Mutating a minibinder against the IS30 family transposase of Malacoplasma iowae

The target is the Malacoplasma iowae IS30 family transposase: MSYVFYVEVQKLTDLFIQKFNPKSHGVEATIFWIKENYPLVKVPSARQVFRWINSKIWKIQRRDCLRRKYVKGKRRKIGIFSKIDGKYCIPYSLRPEKINKRKEFGHWEADLIVSKRQSGYYHLLTLVERKTRLAIIRKIKGKNARSMMAKMYTIIRDEKLPIKSITVDNGLEFQMMGITAKQFNFKVYYCQPYSSFQRGSNENINGIVRRWYKKGTDFSLVSEDKIKTLEWKVNNIPRKMFGYKTAYQMYQENI

The starting binder is: SREEQIRKLAEIAEEREDSFFLAFVRYFSDVLKEGRKEPIAAVLKYFFGKYLSEEEKKNLKKMSKEELFRIIVRVILAFFKEQEQ

This is the structural model for those sequences.
Amino acid sequence: MSYVFYVEVQKLTDLFIQKFNPKSHGVEATIFWIKENYPLVKVPSARQVFRWINSKIWKIQRRDCLRRKYVKGKRRKIGIFSKIDGKYCIPYSLRPEKINKRKEFGHWEADLIVSKRQSGYYHLLTLVERKTRLAIIRKIKGKNARSMMAKMYTIIRDEKLPIKSITVDNGLEFQMMGITAKQFNFKVYYCQPYSSFQRGSNENINGIVRRWYKKGTDFSLVSEDKIKTLEWKVNNIPRKMFGYKTAYQMYQENI
Amino acid sequence: SREEQIRKLAEIAEEREDSFFLAFVRYFSDVLKEGRKEPIAAVLKYFFGKYLSEEEKKNLKKMSKEELFRIIVRVILAFFKEQEQ
Repeated sequence: MSYVFYVEVQKLTDLFIQKFNPKSHGVEATIFWIKENYPLVKVPSARQVFRWINSKIWKIQRRDCLRRKYVKGKRRKIGIFSKIDGKYCIPYSLRPEKINKRKEFGHWEADLIVSKRQSGYYHLLTLVERKTRLAIIRKIKGKNARSMMAKMYTIIRDEKLPIKSITVDNGLEFQMMGITAKQFNFKVYYCQPYSSFQRGSNENINGIVRRWYKKGTDFSLVSEDKIKTLEWKVNNIPRKMFGYKTAYQMYQENI
Repeated sequence: SREEQIRKLAEIAEEREDSFFLAFVRYFSDVLKEGRKEPIAAVLKYFFGKYLSEEEKKNLKKMSKEELFRIIVRVILAFFKEQEQ
């Protein structure tokens, strides 16, 4: 399967997961909706879609096409991003190319750098601006949707961040981000359970943070002042990609 | 009035430095002003279900704004009470 075909199938799959509802939007109705609203997405015939479902080679199964029954087994849970506020929560595969290419300012990625499993409940939240690589790093208690929403609200309010979008994976800790997105009028791009998510800016920043805090660090033992110092250090590394300007310098040129 | 009660709850949340509660109260206020009920029902069901009866969970989408407001106030107060223990 070519990379191009895989990407097109993922876009189709994400849209199907978002719209398909056996009570209102079966396979044919969902195909029609996609063609009408996303004309650049390649959509196979309804017959081909049913063939994929019946052969079980597609992530959308026959049981997902019928009225949902209570079924025990390895069924994946569907996230609630679109249920909370679907105007603000968009599948990652539909993120505009200009954001993918890091050409526009105001698009962020959020991730957690997790603490040593047995050591406590504190992790590092990283929020990285995609164009400039500016990082915001905060200590966060717990790995859950409540803690994430609370911390994100505080960061955005207090830093008055210029945000057009935030991209997250499908982790349960991000499932309430639609609330914050509405409050501050930005978009959340999220990975659905059936889609692979490629980590970009956050993998780069995570690697940089590990220069000072090795894997297995217990962030419960790292003071807030040390985290503030870490943030400063990360944002003041001369970056070859920027002609040895820092992320801070690049960020200042865009605000 | 409801707006006054929401404002008071937000002030309490700010005094307690409870950013989750503050964010939630502001979200709730905005969504109700827009006349939208479905996002409130989703949040209540998925994140505050332990504070709801099974009948309430079943009927959230059918409830009036007034009924939803009363449930949200009750859930907020129950949540605060639980945090004090």

Every structure here, and every gain, loss or tie in binding, is computed rather than measured.

Step 1. Binder F20 rests against target R146, M149 and A150. Would the F20M variant bind more weakly than the starting design, or more strongly?

Prediction: More weakly, most likely. The flexible methionine leaves no reliable pose, so contacts cannot explain the loss. F20 stays.

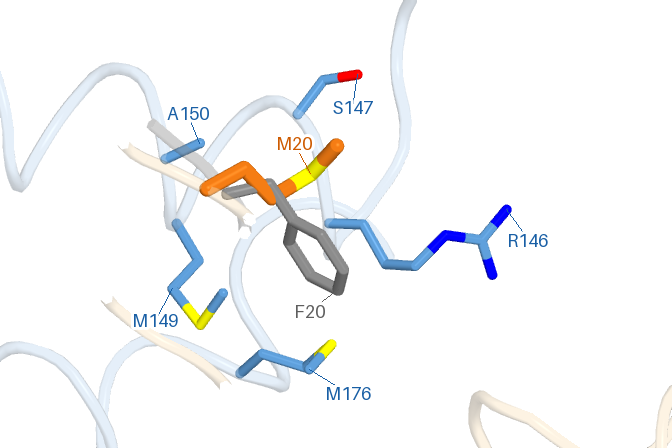
F20M, with the old side chain gray, the new one orange, and target residues including R146, M149 and A150 blue. In every panel, a dashed line is a polar contact in that particular model; a bond that most other predictions lack is treated as absent in the text.

Step 2. Binder L22 only grazes target Y153 and R157. Does L22W reduce binding?

Prediction: Yes, it does. The binder's placement becomes uncertain, perhaps because tryptophan is too bulky for this edge of the interface. L22 stays.

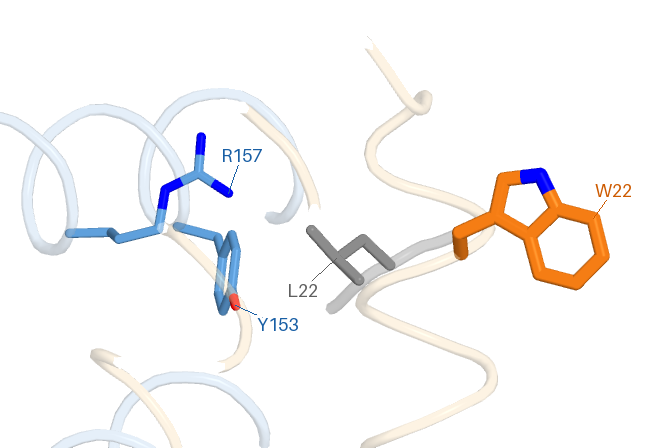
L22W beside target Y153 and R157.

Step 3. Binder Y27 lies against target I179 and K182. What is the net effect of Y27A on binding?

Prediction: A net loss. No convincing complex emerges. A methyl group probably cannot cover the surface that the ring does, and Y27 is kept.

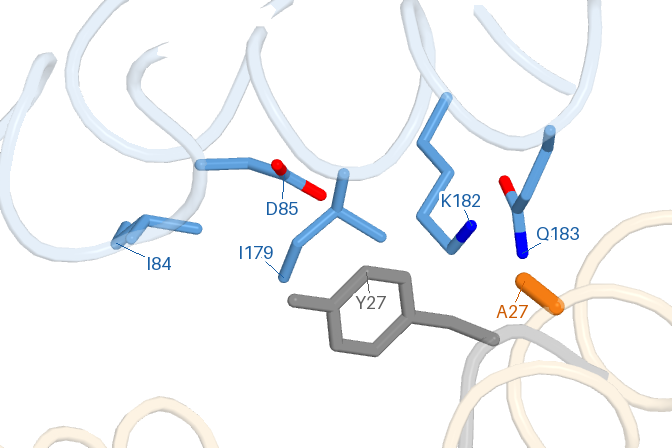
Y27A near target I179 and K182.

Step 4. Binder R26 hydrogen-bonds to target Y153, and binder E34 pairs with target K182. Binder Y46 touches target I80 and K83, hydrogen-bonding to the latter. Is R26M+E34D+Y46R likely to make the binder stickier?

Prediction: No, likely less sticky. The pose is unresolved, and no single mutation can be blamed. All three are dropped.

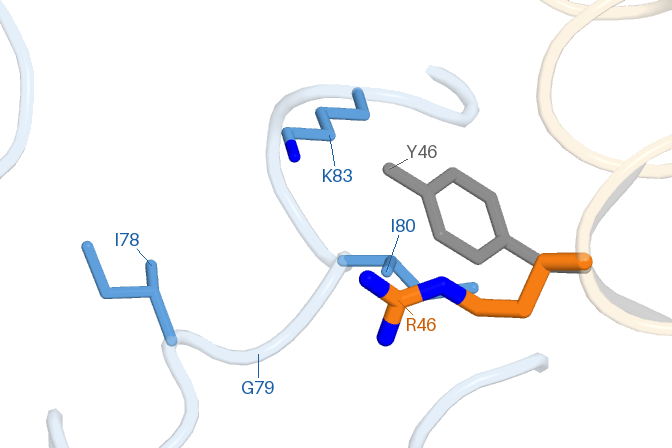
Y46R near target I80 and K83.

Step 5. Binder S19, in helix 2, hydrogen-bonds to target T154. Does the design bind better with S19Y?

Prediction: Yes, better. Tyrosine spreads across target A150, Y153, T154 and R157, and this broader packing probably outweighs the lost hydrogen bond. Binder E14 also gains a salt bridge to target R157, though some packing elsewhere is lost. This becomes the running best.

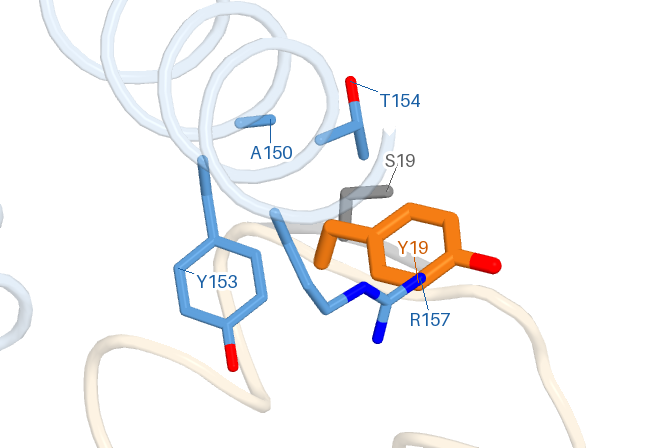
S19Y among target A150, Y153, T154 and R157.

Step 6. Binder F24 contacts target M149 and I179. Would the F24I variant bind more weakly than the running best, or more strongly?

Prediction: More strongly, most likely. Isoleucine retains only the M149 contact, while binder D18 and F79 both engage target R146. A smaller hydrophobic residue may let the helix settle better. F24I is carried forward.

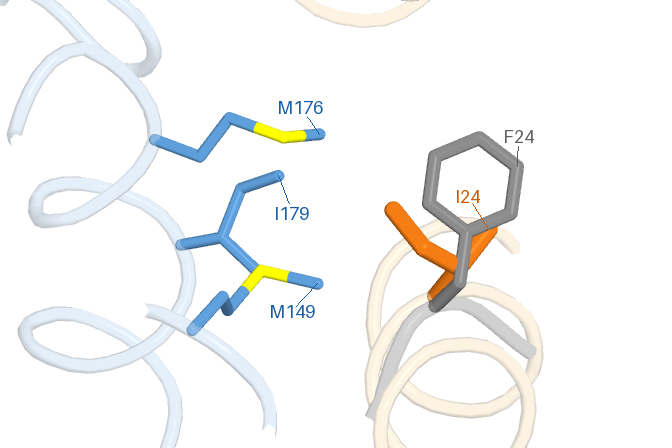
F24I beside target M149 and I179.

Step 7. Binder Y27 now hydrogen-bonds to target D85 and leans on target D85, I179 and K182. Does Y27F reduce binding?

Prediction: No, binding holds. Phenylalanine meets target I84, I179 and K182. Taken with Y27A, this suggests that the ring matters more than the hydroxyl. The running best keeps Y27.

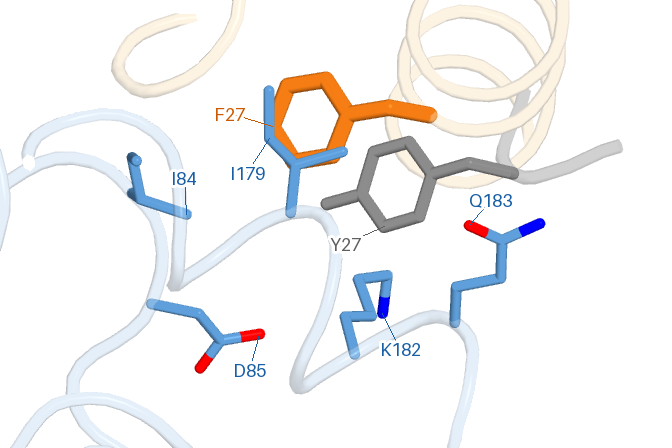
Y27F with target I84, D85, I179 and K182.

Step 8. Binder F20 touches target R146, M149 and M176, binder R26 hydrogen-bonds to target Y153, and binder F47 meets target M176. What is the net effect of F20L+R26Y+F47Y?

Prediction: A large net loss in binding. Without a dependable pose, the cause stays open, and all three mutations are discarded.

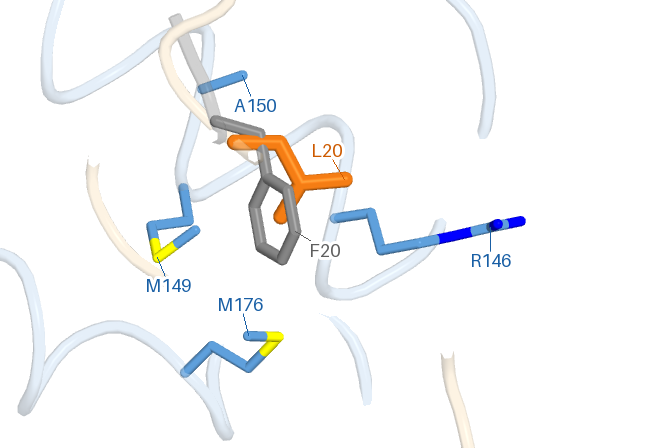
F20L near target R146, M149 and M176.

Step 9. R36, in a binder loop, forms a salt bridge with target D85 but sits near the like charge of target K182. Is R36M likely to make the binder stickier?

Prediction: No, likely less sticky. Methionine makes no lasting contact, and binder Y27 loses its hydrogen bond to target D85. The salt bridge seems worth more than the repulsion costs. R36 stays.

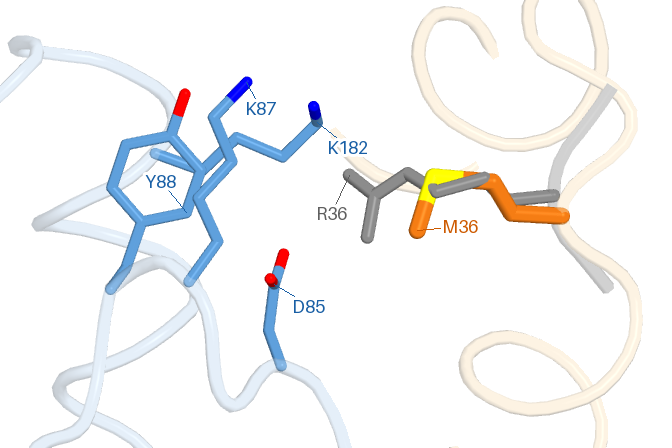
R36M near target D85 and K182.

Step 10. Binder F20 still lies on target R146, M149 and M176. Does the design bind better with F20Y?

Prediction: No, about the same. Tyrosine touches the same residues, and its hydroxyl apparently adds nothing. F20 remains.

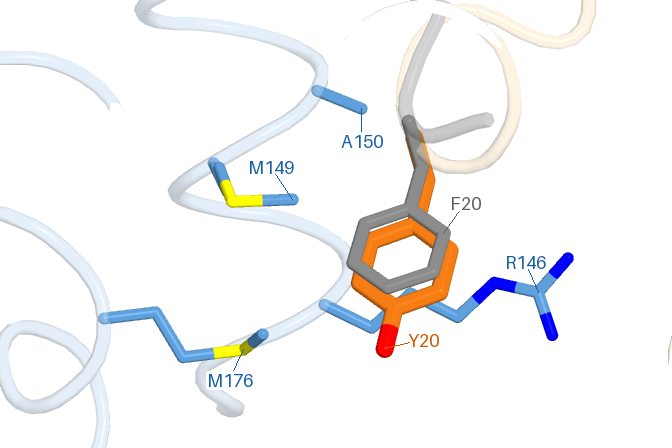
F20Y beside target R146, M149 and M176.

Step 11. Binder A23, in helix 2, touches target Y153 and makes a backbone hydrogen bond to target Q183. Would the A23L variant bind more weakly than the running best, or more strongly?

Prediction: Much more strongly, most likely. Leucine reaches target M149, Y153 and Q183, probably filling a largely hydrophobic hollow that alanine leaves empty. Binder D30 also comes against target K182. A23L is adopted.

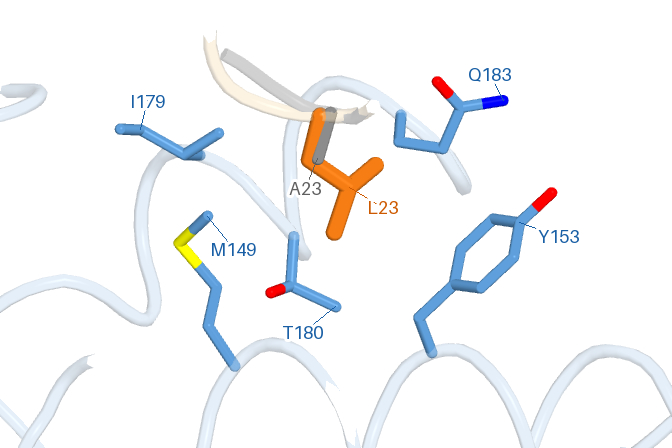
A23L among target M149, Y153 and Q183.

Step 12. Binder R26 hydrogen-bonds to target Y153, binder Y27 engages target D85, I179 and K182, and binder A42 touches target I84. Does R26F+Y27I+A42M reduce binding?

Prediction: Yes, sharply. No trustworthy pose remains. Losing the ring at binder position 27 may contribute, as with Y27A, but the effects cannot be separated. None is kept.

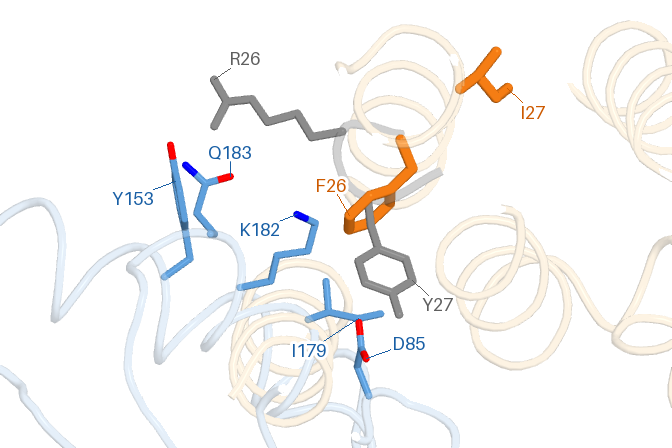
Y27I and R26F near target D85, Y153, I179 and K182.

Step 13. Binder I6 and F21 have no stable target contact, while A42, in binder helix 3, touches target I84. What is the net effect of I6F+F21L+A42W?

Prediction: A net gain in binding. F6 and L21 stay off the interface, and W42 lies against target K83. Binder Y27 shifts its hydrogen bond from target D85 to the backbone of target I84. A broad ring along a lysine chain may help, but no variant isolates it. All three are carried forward.

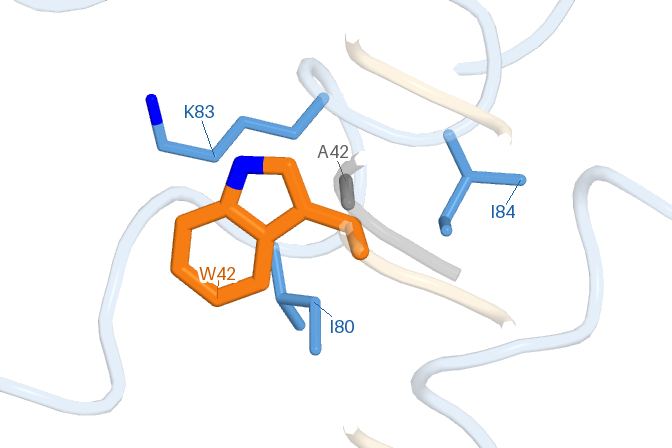
A42W beside target I80, K83 and I84.

Step 14. Binder F20 now touches target R146 and M149. Is F20A likely to make the binder stickier?

Prediction: No, likely unchanged. Alanine still meets target R146, which gains a salt bridge with binder D18. That bridge and extra packing by binder W42 and Y46 may offset the missing ring. F20 is retained.

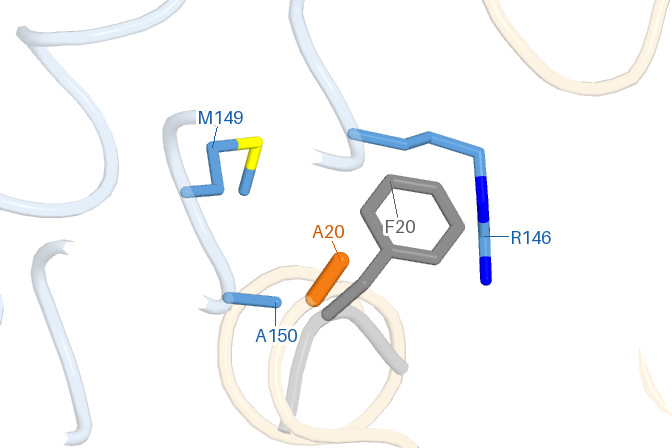
F20A near target R146, M149 and A150.

Step 15. Binder Y19 covers target A150, Y153, T154 and R157, hydrogen-bonding to the last. Binder F20 touches target R146 and M149, and binder L22 meets target Y153. Does the design bind better with Y19F+F20W+L22K?

Prediction: No, far worse. The binder cannot be placed reliably. The missing hydroxyl, the added bulk or the new charge near target R157 could each contribute. The set is dropped.

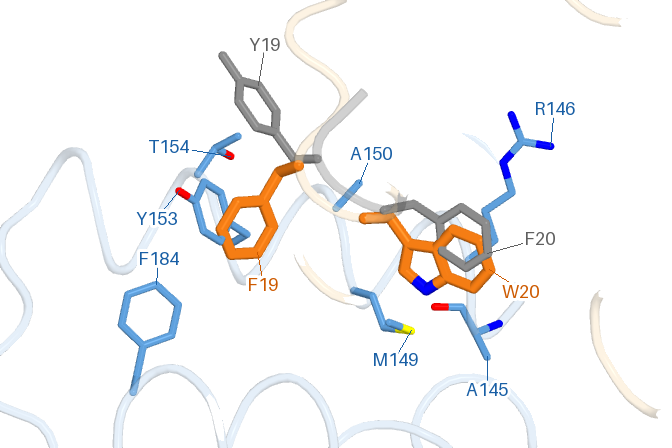
Y19F and F20W with target R146, M149, Y153 and T154.

Step 16. Binder L23 nestles among target M149, Y153 and Q183. Would the L23F variant bind more weakly than the running best, or more strongly?

Prediction: Much more weakly, most likely. No clear pose survives. The site appears to have room for more than alanine but too little for a rigid ring. L23 stays.

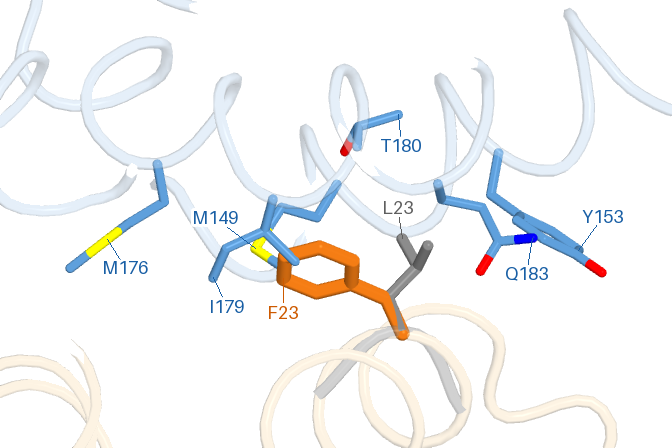
L23F among target M149, Y153 and Q183.

Step 17. Binder F79, in helix 5, rests on target R146. Does F79Q reduce binding?

Prediction: No, binding holds. Glutamine hydrogen-bonds to that arginine and binder D18 pairs with it, so polar contacts seem able to replace the packing. The running best keeps F79.

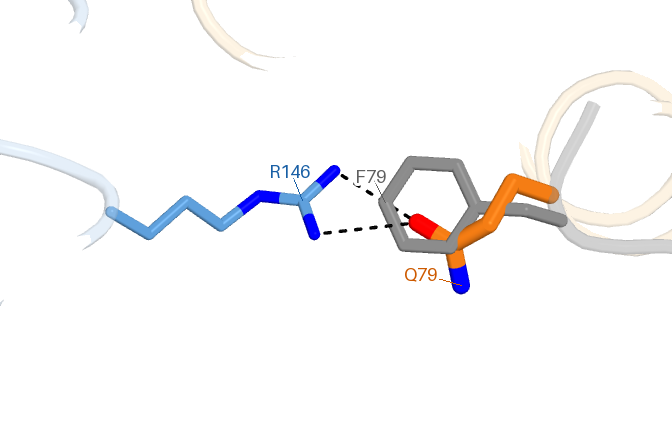
F79Q beside target R146.

Step 18. Binder I24 contacts target M149. What is the net effect of I24E?

Prediction: A net loss in binding. Glutamate touches the same methionine, but holding a charge against a nonpolar surface probably costs it favorable contact with water. I24 stays.

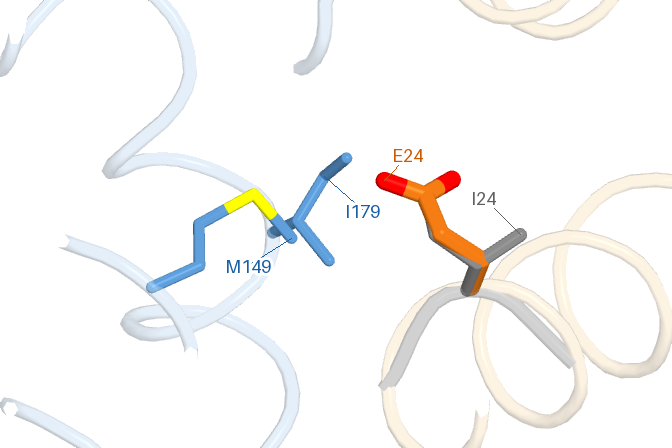
I24E near target M149 and I179.

The best design overall comes from step 13 and carries I6F+S19Y+F21L+A23L+F24I+A42W. It is predicted to bind far better than the start, and its sequence is: SREEQFRKLAEIAEEREDYFLLLIVRYFSDVLKEGRKEPIAWVLKYFFGKYLSEEEKKNLKKMSKEELFRIIVRVILAFFKEQEQ

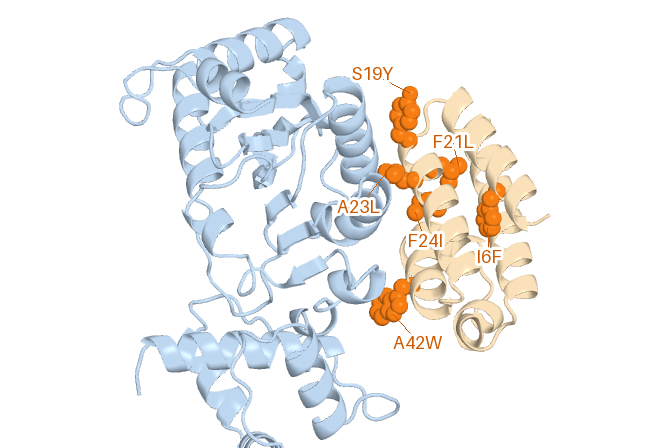
The final complex, with the target pale blue, the binder pale orange and side chains that differ from the start as orange spheres.

The predictions favor an interface carried by binder helix 2. They prefer tyrosine at position 19 to span target A150, Y153, T154 and R157, and above all leucine at 23 among target M149, Y153 and Q183. Position 24 suits a compact hydrophobic residue against target M149, and 27 an aromatic ring over target I179 and K182. Beyond that helix, they favor binder R36 paired with target D85. Binder helix 3 adds aromatic packing through W42, Y46 and F47, though none is tested alone.

Binder position 79 accepts phenylalanine or glutamine. Position 20 tolerates tyrosine or alanine in later designs, although methionine fares worse in the starting one. The predictions argue against tryptophan at 22, phenylalanine at 23, a negative charge at 24, removing the ring at 27 and giving up the salt bridge at 36.